Q: An arginine on a loop of the target reaches toward the nanobody's CDR3. What protein does it belong to?

A: L-threonylcarbamoyladenylate synthase from Micrococcales. All structures and binding effects here are computed rather than measured, and may be mistaken.

Q: These are the sequences, each numbered sequentially rather than by an antibody scheme.

Target: MSPVYDCTTESGRAEGIAAAVEVVRDGGVVVLPTDTVYGIGADAFSPEAVASVLAAKGRGREMPPPVLVPSVRTVDGLATDVPEWARDLIREFWPGPLTLVLKAQSSLMWDLGDTNGTVAVRMPKDDTALALLGEVGPMAVTSANLTGRPPATTVTDAAAQLGAAVAVYLDAGPTTSTEVSTIVDCTADEPVVLRAGAVTQEQLDAVLHPAPDAEEPEPTQALELPADPAADSTPDSSTPDSSTPGETR

Starting nanobody: EVQLAESGGGLVEPGGSLRLSCAASGRTSDIGILGWGRQAPGKQRELVATIDEDGTANYVDSVKGRFTISRDNAKNTVYLQMNSLKPEDTAVYYCNAMKEPDNEIFLGSWGQGTQVTVSS

Predicted complex (target, then binder):
Amino acid sequence: MSPVYDCTTESGRAEGIAAAVEVVRDGGVVVLPTDTVYGIGADAFSPEAVASVLAAKGRGREMPPPVLVPSVRTVDGLATDVPEWARDLIREFWPGPLTLVLKAQSSLMWDLGDTNGTVAVRMPKDDTALALLGEVGPMAVTSANLTGRPPATTVTDAAAQLGAAVAVYLDAGPTTSTEVSTIVDCTADEPVVLRAGAVTQEQLDAVLHPAPDAEEPEPTQALELPADPAADSTPDSSTPDSSTPGETR
Amino acid sequence: EVQLAESGGGLVEPGGSLRLSCAASGRTSDIGILGWGRQAPGKQRELVATIDEDGTANYVDSVKGRFTISRDNAKNTVYLQMNSLKPEDTAVYYCNAMKEPDNEIFLGSWGQGTQVTVSS
Repeated sequence: MSPVYDCTTESGRAEGIAAAVEVVRDGGVVVLPTDTVYGIGADAFSPEAVASVLAAKGRGREMPPPVLVPSVRTVDGLATDVPEWARDLIREFWPGPLTLVLKAQSSLMWDLGDTNGTVAVRMPKDDTALALLGEVGPMAVTSANLTGRPPATTVTDAAAQLGAAVAVYLDAGPTTSTEVSTIVDCTADEPVVLRAGAVTQEQLDAVLHPAPDAEEPEPTQALELPADPAADSTPDSSTPDSSTPGETR
Repeated sequence: EVQLAESGGGLVEPGGSLRLSCAASGRTSDIGILGWGRQAPGKQRELVATIDEDGTANYVDSVKGRFTISRDNAKNTVYLQMNSLKPEDTAVYYCNAMKEPDNEIFLGSWGQGTQVTVSS
């Protein structure tokens, strides 16, 4: 029976990531959480491991898996001729549920299947996934289900469908979102929205067609702080009575 | 395994109209999105319009308001109505079939293409 690691605790997550790193580096297949659904994945640069992912899903080469990346910088090693507007989308929405279809670097020593010179890439907004990706590099990852069956939102369901084809299961509990990623084709001069999912068309348009005065401010105030401190999840770090030294966040 | 046959291309004056059609045959059960792309001389092929099984259409900005994509699911056929044609619309137009199992999209098969020429 393939081991399942409880990633809802810090120690279980650390043990699970370490085990998954060993499996991925050895050309094996793992199940991991993402910010959308559970994924089944392998080292993107191991053609045999990618073939194992496809076989576990009952897929052929005509359905190449997308690639998850640990960082925006990784894209430069995987893709070529990336339009500036696609880089604007990355800047705004990654990590997050936005998948970009890009022209692949022709020199890559990999075999994802019948990609026709393209690669679908995403930087997931999931700490467990990013930690694994940071250790092993890009992974070919698709939904953790047999093709044609519902995507797994729990490791229990993933294991029921995929069984021993997977060497390690990382269990971070049920997925919290039912929305699919948004997919944009970035291989040509103009963006083509193939599917509007969790990133809405309005959000895409705001980046692709910004209001003219958004580009007008003195250079010092455009996105000087790429991390918005007050988006929704980062409260102002000032403490009410600063009996604490001013190292509040 | 999907075979795509385009028709309807031709020579037309600026401001004119053409209607392209494309019949899909073979292994069509997995097709979730049908589309039209074009390749102008010296440029890469680019998608210009897509339509899903529910009839939701997407267009690139350069054709919005002028092109209308539609599909007949019973015939596995996709159409592109092109109005107000401009010389820059001159290209070989290709039908595209994209598979969408498990909410993933695979840029899949392309047809052989049909020439559209808008006279200058």

The first design changes the binder's threonine 50 to phenylalanine and glutamate 104 to threonine. Thr50, in CDR2, grazes target Val192, Val193 and Leu194. Glu104, in CDR3, forms a salt bridge with that arginine, Arg59, and hydrogen-bonds to target Thr142 and the Ser143 backbone. Is this likely to harm binding?

A: Yes, the predicted harm is large, so the start remains the running best. No reliable bound structure emerges. The lost charge, the bulky new ring, or both could be responsible.

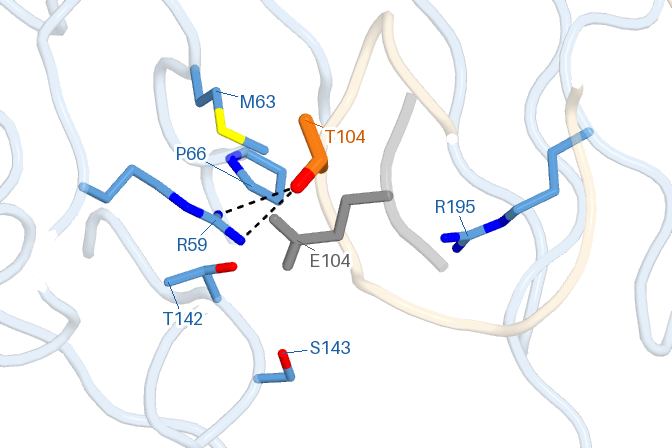
Glutamate 104 to threonine, with the old side chain gray, the new one orange, and target residues including Arg59, Thr142 and Ser143 blue. Only one of the repeated predictions is pictured each time, with dashes for its possible hydrogen bonds; some don't hold up in repeat predictions, and the text doesn't count them.

Q: Binder Ile31, in CDR1, has no lasting target contact, and Lys99, in CDR3, just brushes target Glu62 and Met63. If we change isoleucine 31 to valine and lysine 99 to leucine, do we lose affinity?

A: No, we are predicted to gain it, and both edits enter the running best. Val31 still makes no lasting contact, while Leu99 settles against Glu62 and Met63. That closer fit may help, though neither edit is tested alone.

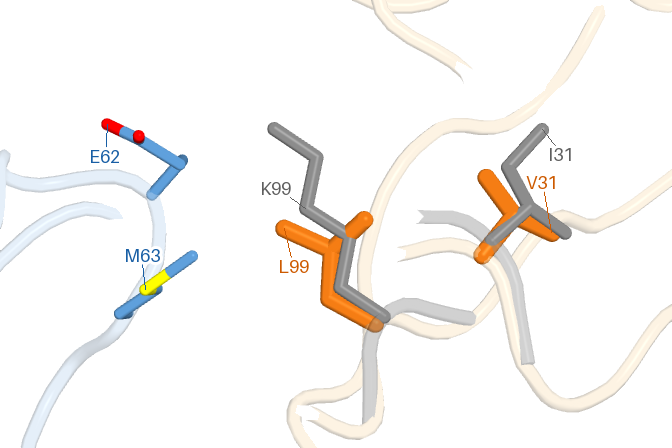
Lysine 99 to leucine and isoleucine 31 to valine, with target Glu62 and Met63.

Q: Binder Ile33, in CDR1, lightly touches target Leu194, and Leu99 rests on target Glu62 and Met63. Does changing isoleucine 33 to serine and leucine 99 to glutamine make a weaker or stronger partner?

A: Weaker, the prediction suggests, so the running best stands. Ser33 makes no steady contact, and Gln99 only skims Glu62 and Met63. Binder Met98 loses target Leu194, while binder Leu107 gains it and leaves target Thr118. Both edits trade hydrophobic side chains for polar ones, which may loosen the packing.

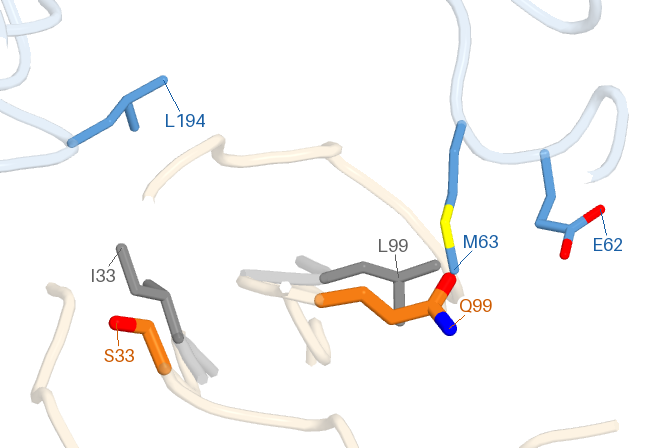
Leucine 99 to glutamine and isoleucine 33 to serine, with target Glu62, Met63 and Leu194.

Q: In the binder's CDR3, Glu104 bonds with target Arg59, Thr142 and Ser143, and Phe106 lies against target Arg59, Met63 and Pro64. With glutamate 104 to threonine and phenylalanine 106 to methionine, does the design bind more tightly than the running best?

A: No, it is predicted to bind far less tightly, and both edits are dropped. No dependable binding arrangement is found. Threonine at 104 has now appeared in both such cases, which casts suspicion on the lost salt bridge, although losing the aromatic ring may also matter.

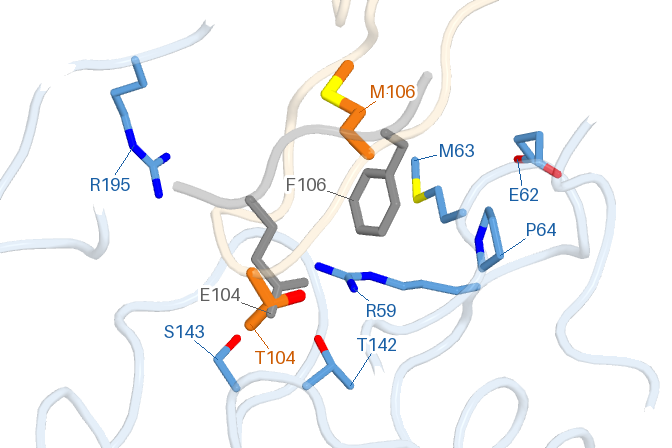
Glutamate 104 to threonine and phenylalanine 106 to methionine, overlaid on the earlier design's pose near target Arg59, Met63, Pro64 and Thr142.

Q: Binder Asp30, in CDR1, makes only glancing contact with target Met63. What's the binding verdict on aspartate 30 to glutamate?

A: Indifferent: no real change is predicted, and Asp30 stays. Glu30 touches Met63 just as lightly, and binder Leu107 loses its contact with target Thr118. A slightly longer acid at the rim probably finds nothing new to hold.

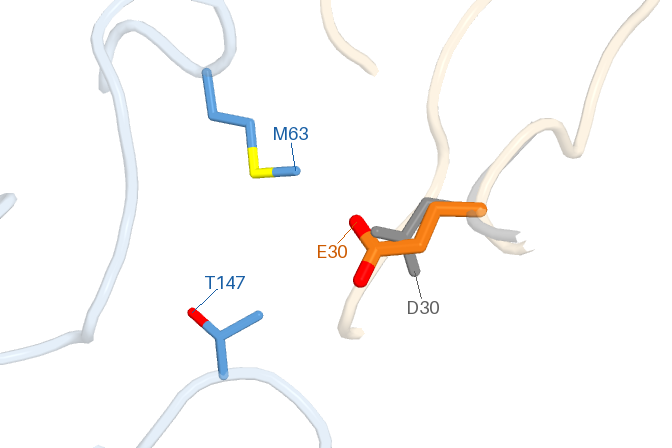
Aspartate 30 to glutamate, with target Met63 and Thr147.

Q: Binder Leu107, in CDR3, sits against target Val101 and Thr118. If we change leucine 107 to proline, would binding suffer?

A: No, it is predicted to improve, and this becomes the running best. Pro107 lies against target Pro64 and Thr115 instead, and binder Glu100 gains a salt bridge with target Arg195. Proline restricts the backbone, so it may hold the loop in a shape that suits this surface.

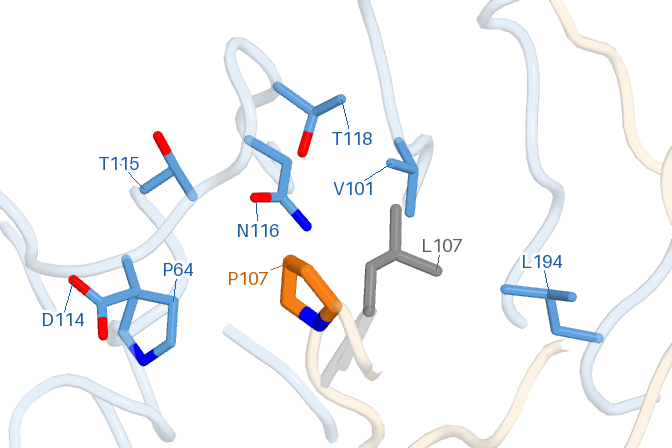
Leucine 107 to proline, with target Pro64, Val101, Thr115 and Thr118.

Q: Binder Asp102, in CDR3, pairs with the charge of target Arg59, touches Thr147, and hydrogen-bonds to Asn145 and the Gly148 backbone. Is aspartate 102 to tyrosine likely to be harmful?

A: Yes, the prediction is much weaker binding, so Asp102 stays. Tyr102 lies along target Gly148, Arg149, Pro150 and Pro151, without the salt bridge or hydrogen bonds. The binder's framework Gln44 also loses its bond to the backbone of target Thr187. A neutral ring apparently cannot replace an acid in this polar spot.

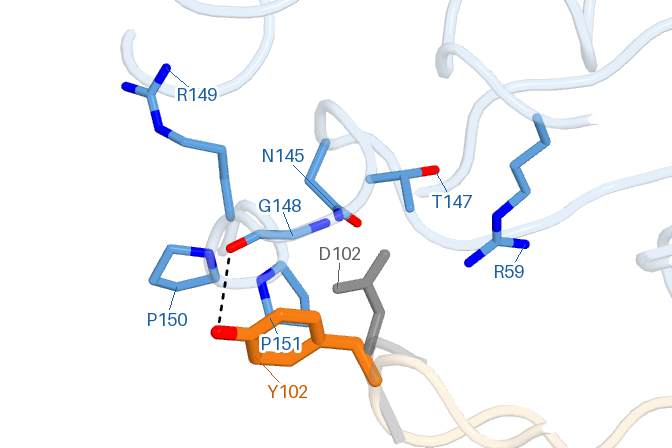
Aspartate 102 to tyrosine, with target Arg59, Asn145 and Thr147 through Pro151.

Q: In the running best, binder Ile33 rests on target Leu194. If we change isoleucine 33 to tryptophan, do we lose affinity?

A: Yes, predicted affinity falls sharply, and the edit is discarded. Trp33 contacts target Leu194 and Arg195 and hydrogen-bonds to the Leu194 backbone, while binder Glu46 meets target Ala188. However, binder Asn58 loses its hydrogen bond to the backbone of target Val193, and the salt bridge from binder Glu100 to Arg195 disappears. The large ring may make its own contacts by displacing others along this strand.

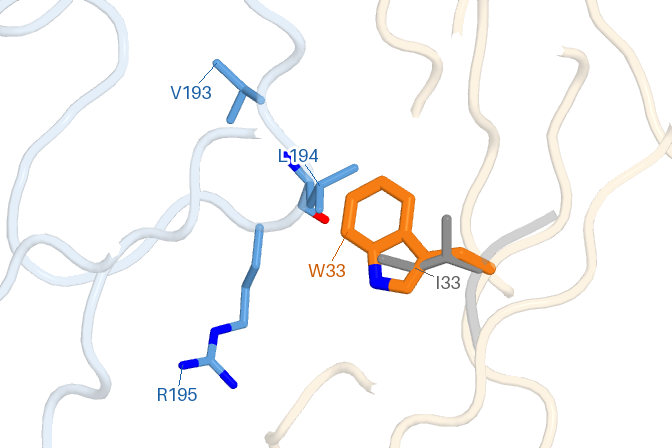
Isoleucine 33 to tryptophan, with target Val193, Leu194 and Arg195.

Q: In CDR3, binder Met98 leans on target Leu194, and Leu99 on target Glu62 and Met63. Does methionine 98 to glutamate with leucine 99 to histidine give a weaker or stronger partner?

A: Much weaker, by prediction, so the running best is unchanged. The complex cannot be modelled with confidence. Placing a charge against hydrophobic Leu194 is plausibly costly, but the histidine's share is unknown.

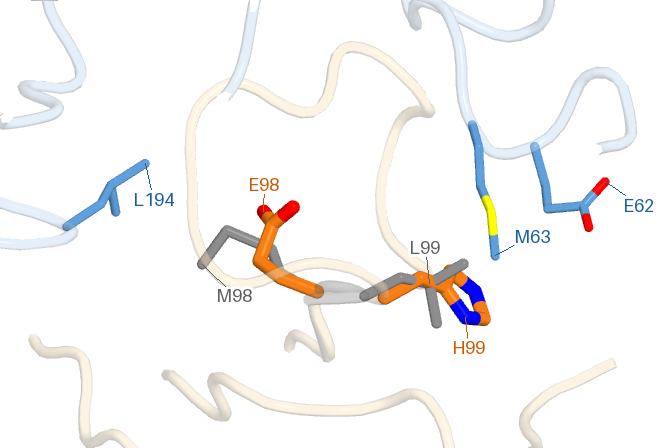
Methionine 98 to glutamate and leucine 99 to histidine, overlaid on the earlier design's pose near target Glu62, Met63 and Leu194.

Q: Binder Pro101, in CDR3, touches target Met63. With proline 101 to alanine, does the design bind more tightly than the running best?

A: Yes, it is predicted to, and it takes over as the running best. Ala101 still touches Met63, and binder Glu104 gains contact with target Pro66 but loses its bond to Ser143. Binder Glu100 parts from target Arg195, and binder Phe106 from target Arg59. These contacts don't explain the gain; a freer backbone here may let the loop settle better.

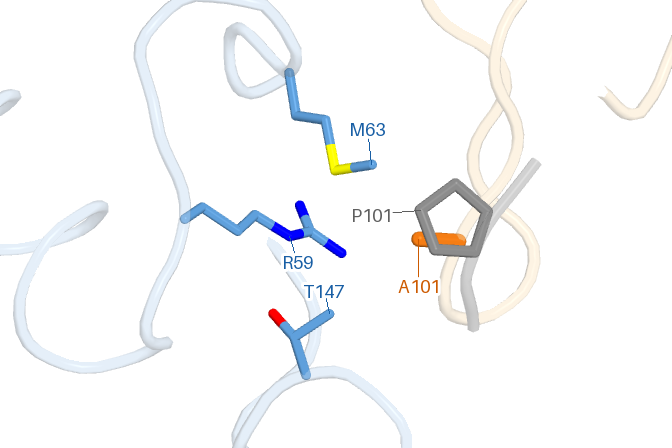
Proline 101 to alanine, with target Arg59, Met63 and Thr147.

Q: Binder Leu99 now lies against target Glu62, while Glu104 bonds with target Arg59 and Thr142 and touches Pro66. What's the verdict on leucine 99 to arginine plus glutamate 104 to aspartate?

A: Predicted binding hardly changes, and neither edit is kept. Arg99 rests on Glu62 without forming a salt bridge. Asp104 preserves the salt bridge, the Thr142 hydrogen bond and the Pro66 contact, and the backbone of binder Ala101 gains a hydrogen bond to Arg59. Charge may matter more than length at 104, though the edits could offset each other.

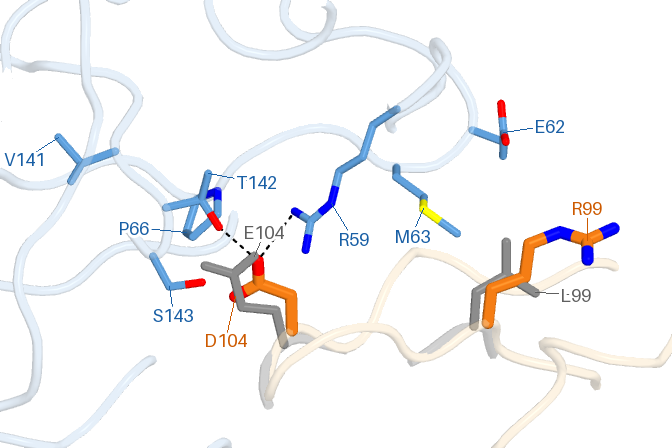
Glutamate 104 to aspartate and leucine 99 to arginine, with target Arg59, Glu62, Pro66 and Thr142.

Q: Binder Asn103, in CDR3, touches target Val180, and its backbone hydrogen-bonds to target Arg195. Would binding suffer with asparagine 103 to glutamine?

A: No, it is expected to hold steady, and Asn103 stays. Gln103 keeps both interactions, probably because a bond made by the backbone depends little on the side chain.

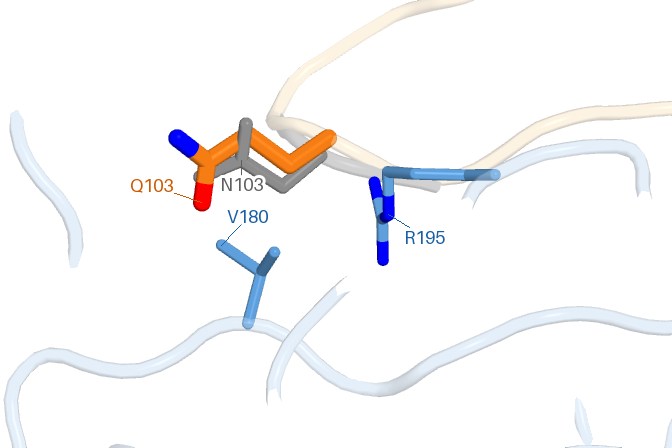
Asparagine 103 to glutamine, with target Val180 and Arg195.

Q: Binder Asp102 currently forms salt bridges with target Lys57 and Arg59, and also engages Asn145, Thr147 and Gly148. Is aspartate 102 to glutamate likely to be harmful?

A: No, it is predicted to be neutral, so the running best stands. Glu102 keeps Arg59, Thr147 and Gly148 but gives up Lys57 and Asn145. Binder Ala101 gains a backbone hydrogen bond to Arg59, and binder Glu104 regains its bond to target Ser143. Unlike tyrosine, glutamate retains the negative charge, which is probably what counts.

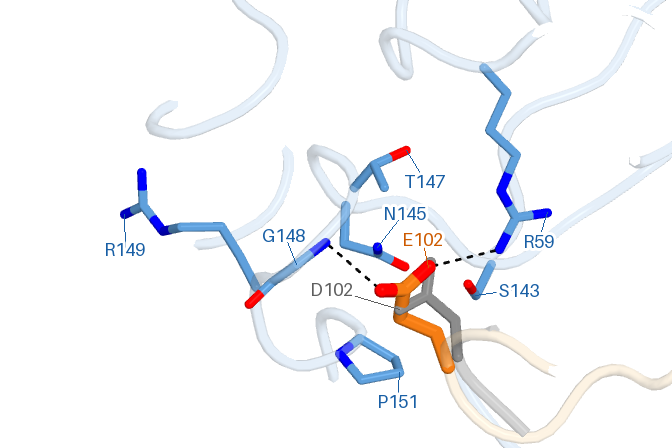
Aspartate 102 to glutamate, with target Arg59, Asn145, Thr147 and Gly148.

Q: Return to binder Asn103, with its contact to target Val180 and backbone bond to target Arg195. If we change asparagine 103 to histidine, do we lose affinity?

A: No, predicted affinity is kept, but with no gain the edit is left out. His103 makes the same contacts, again suggesting that this position tolerates different polar side chains.

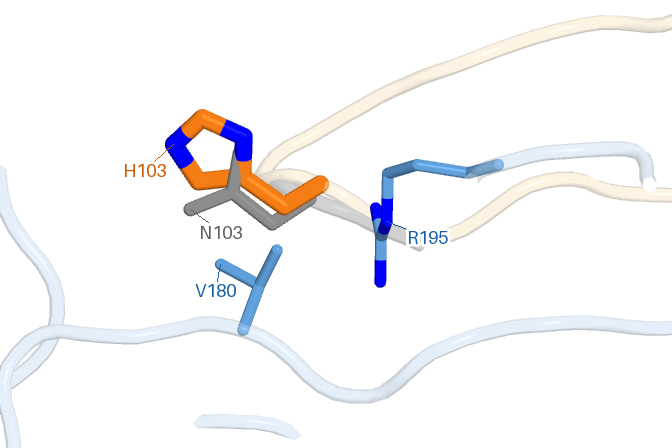
Asparagine 103 to histidine, with target Val180 and Arg195.

Q: Binder Thr50 skims target Val192, Val193 and Leu194, and Phe106 lies on target Met63 and Pro64. Does threonine 50 to leucine with phenylalanine 106 to glutamate make a weaker or stronger partner?

A: Far weaker, the prediction indicates, and neither edit is adopted. Leu50 fits against Val192 and Leu194, while Glu106 keeps only Met63. Binder Asp30, Ile33 and Asn58 lose their packing against target Met63, Leu194 and Val193, respectively. An acid may suit the nonpolar patch poorly, or leucine may crowd the strand; this design cannot separate the two.

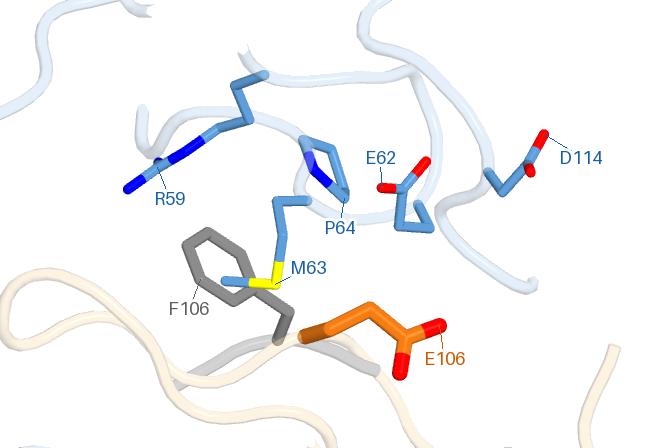
Phenylalanine 106 to glutamate, with target Arg59, Glu62, Met63 and Pro64.

Q: Which design is best overall?

A: The one combining isoleucine 31 to valine, lysine 99 to leucine, leucine 107 to proline and proline 101 to alanine. It is predicted to bind far better than the start, with a confidently modelled interface.

Final nanobody: EVQLAESGGGLVEPGGSLRLSCAASGRTSDVGILGWGRQAPGKQRELVATIDEDGTANYVDSVKGRFTISRDNAKNTVYLQMNSLKPEDTAVYYCNAMLEADNEIFPGSWGQGTQVTVSS

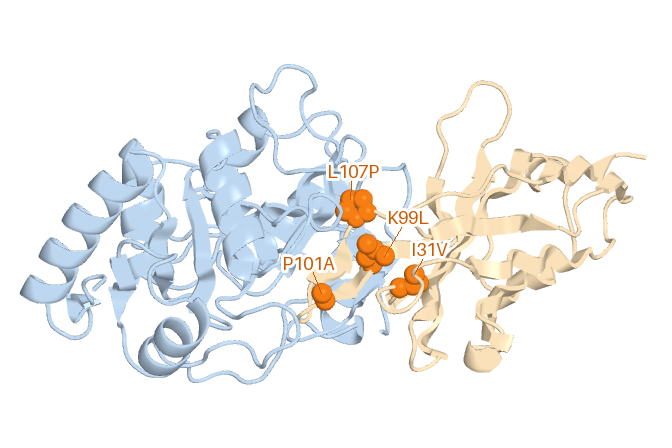
The whole final complex, with the target pale blue, the binder pale orange and side chains that differ from the start as orange spheres.

Q: What does this target want from a binder?

A: The predictions favor acids at binder positions 102 and 104, both facing target Arg59, with aspartate or glutamate apparently acceptable. Around them, they favor Phe106 on target Met63 and Pro64, proline at 107 and alanine at 101. Position 99 seems suited to leucine and perhaps arginine, while 103 accepts several polar side chains.

The favored design also covers target Leu194 with the binder's hydrophobic Ile33, Met98 and Ile105. Its framework contacts, including Gln44 with target Lys103, Leu47 with Val192 and Ser62 with Glu190, are never tested by an edit.

The predictions argue against removing the charge at 102 or putting tryptophan at 33. Less certainly, because these come only in paired edits, they disfavor threonine at 104, serine at 33, larger side chains at 50, glutamine or histidine at 99, methionine at 106, and acids at 98 or 106.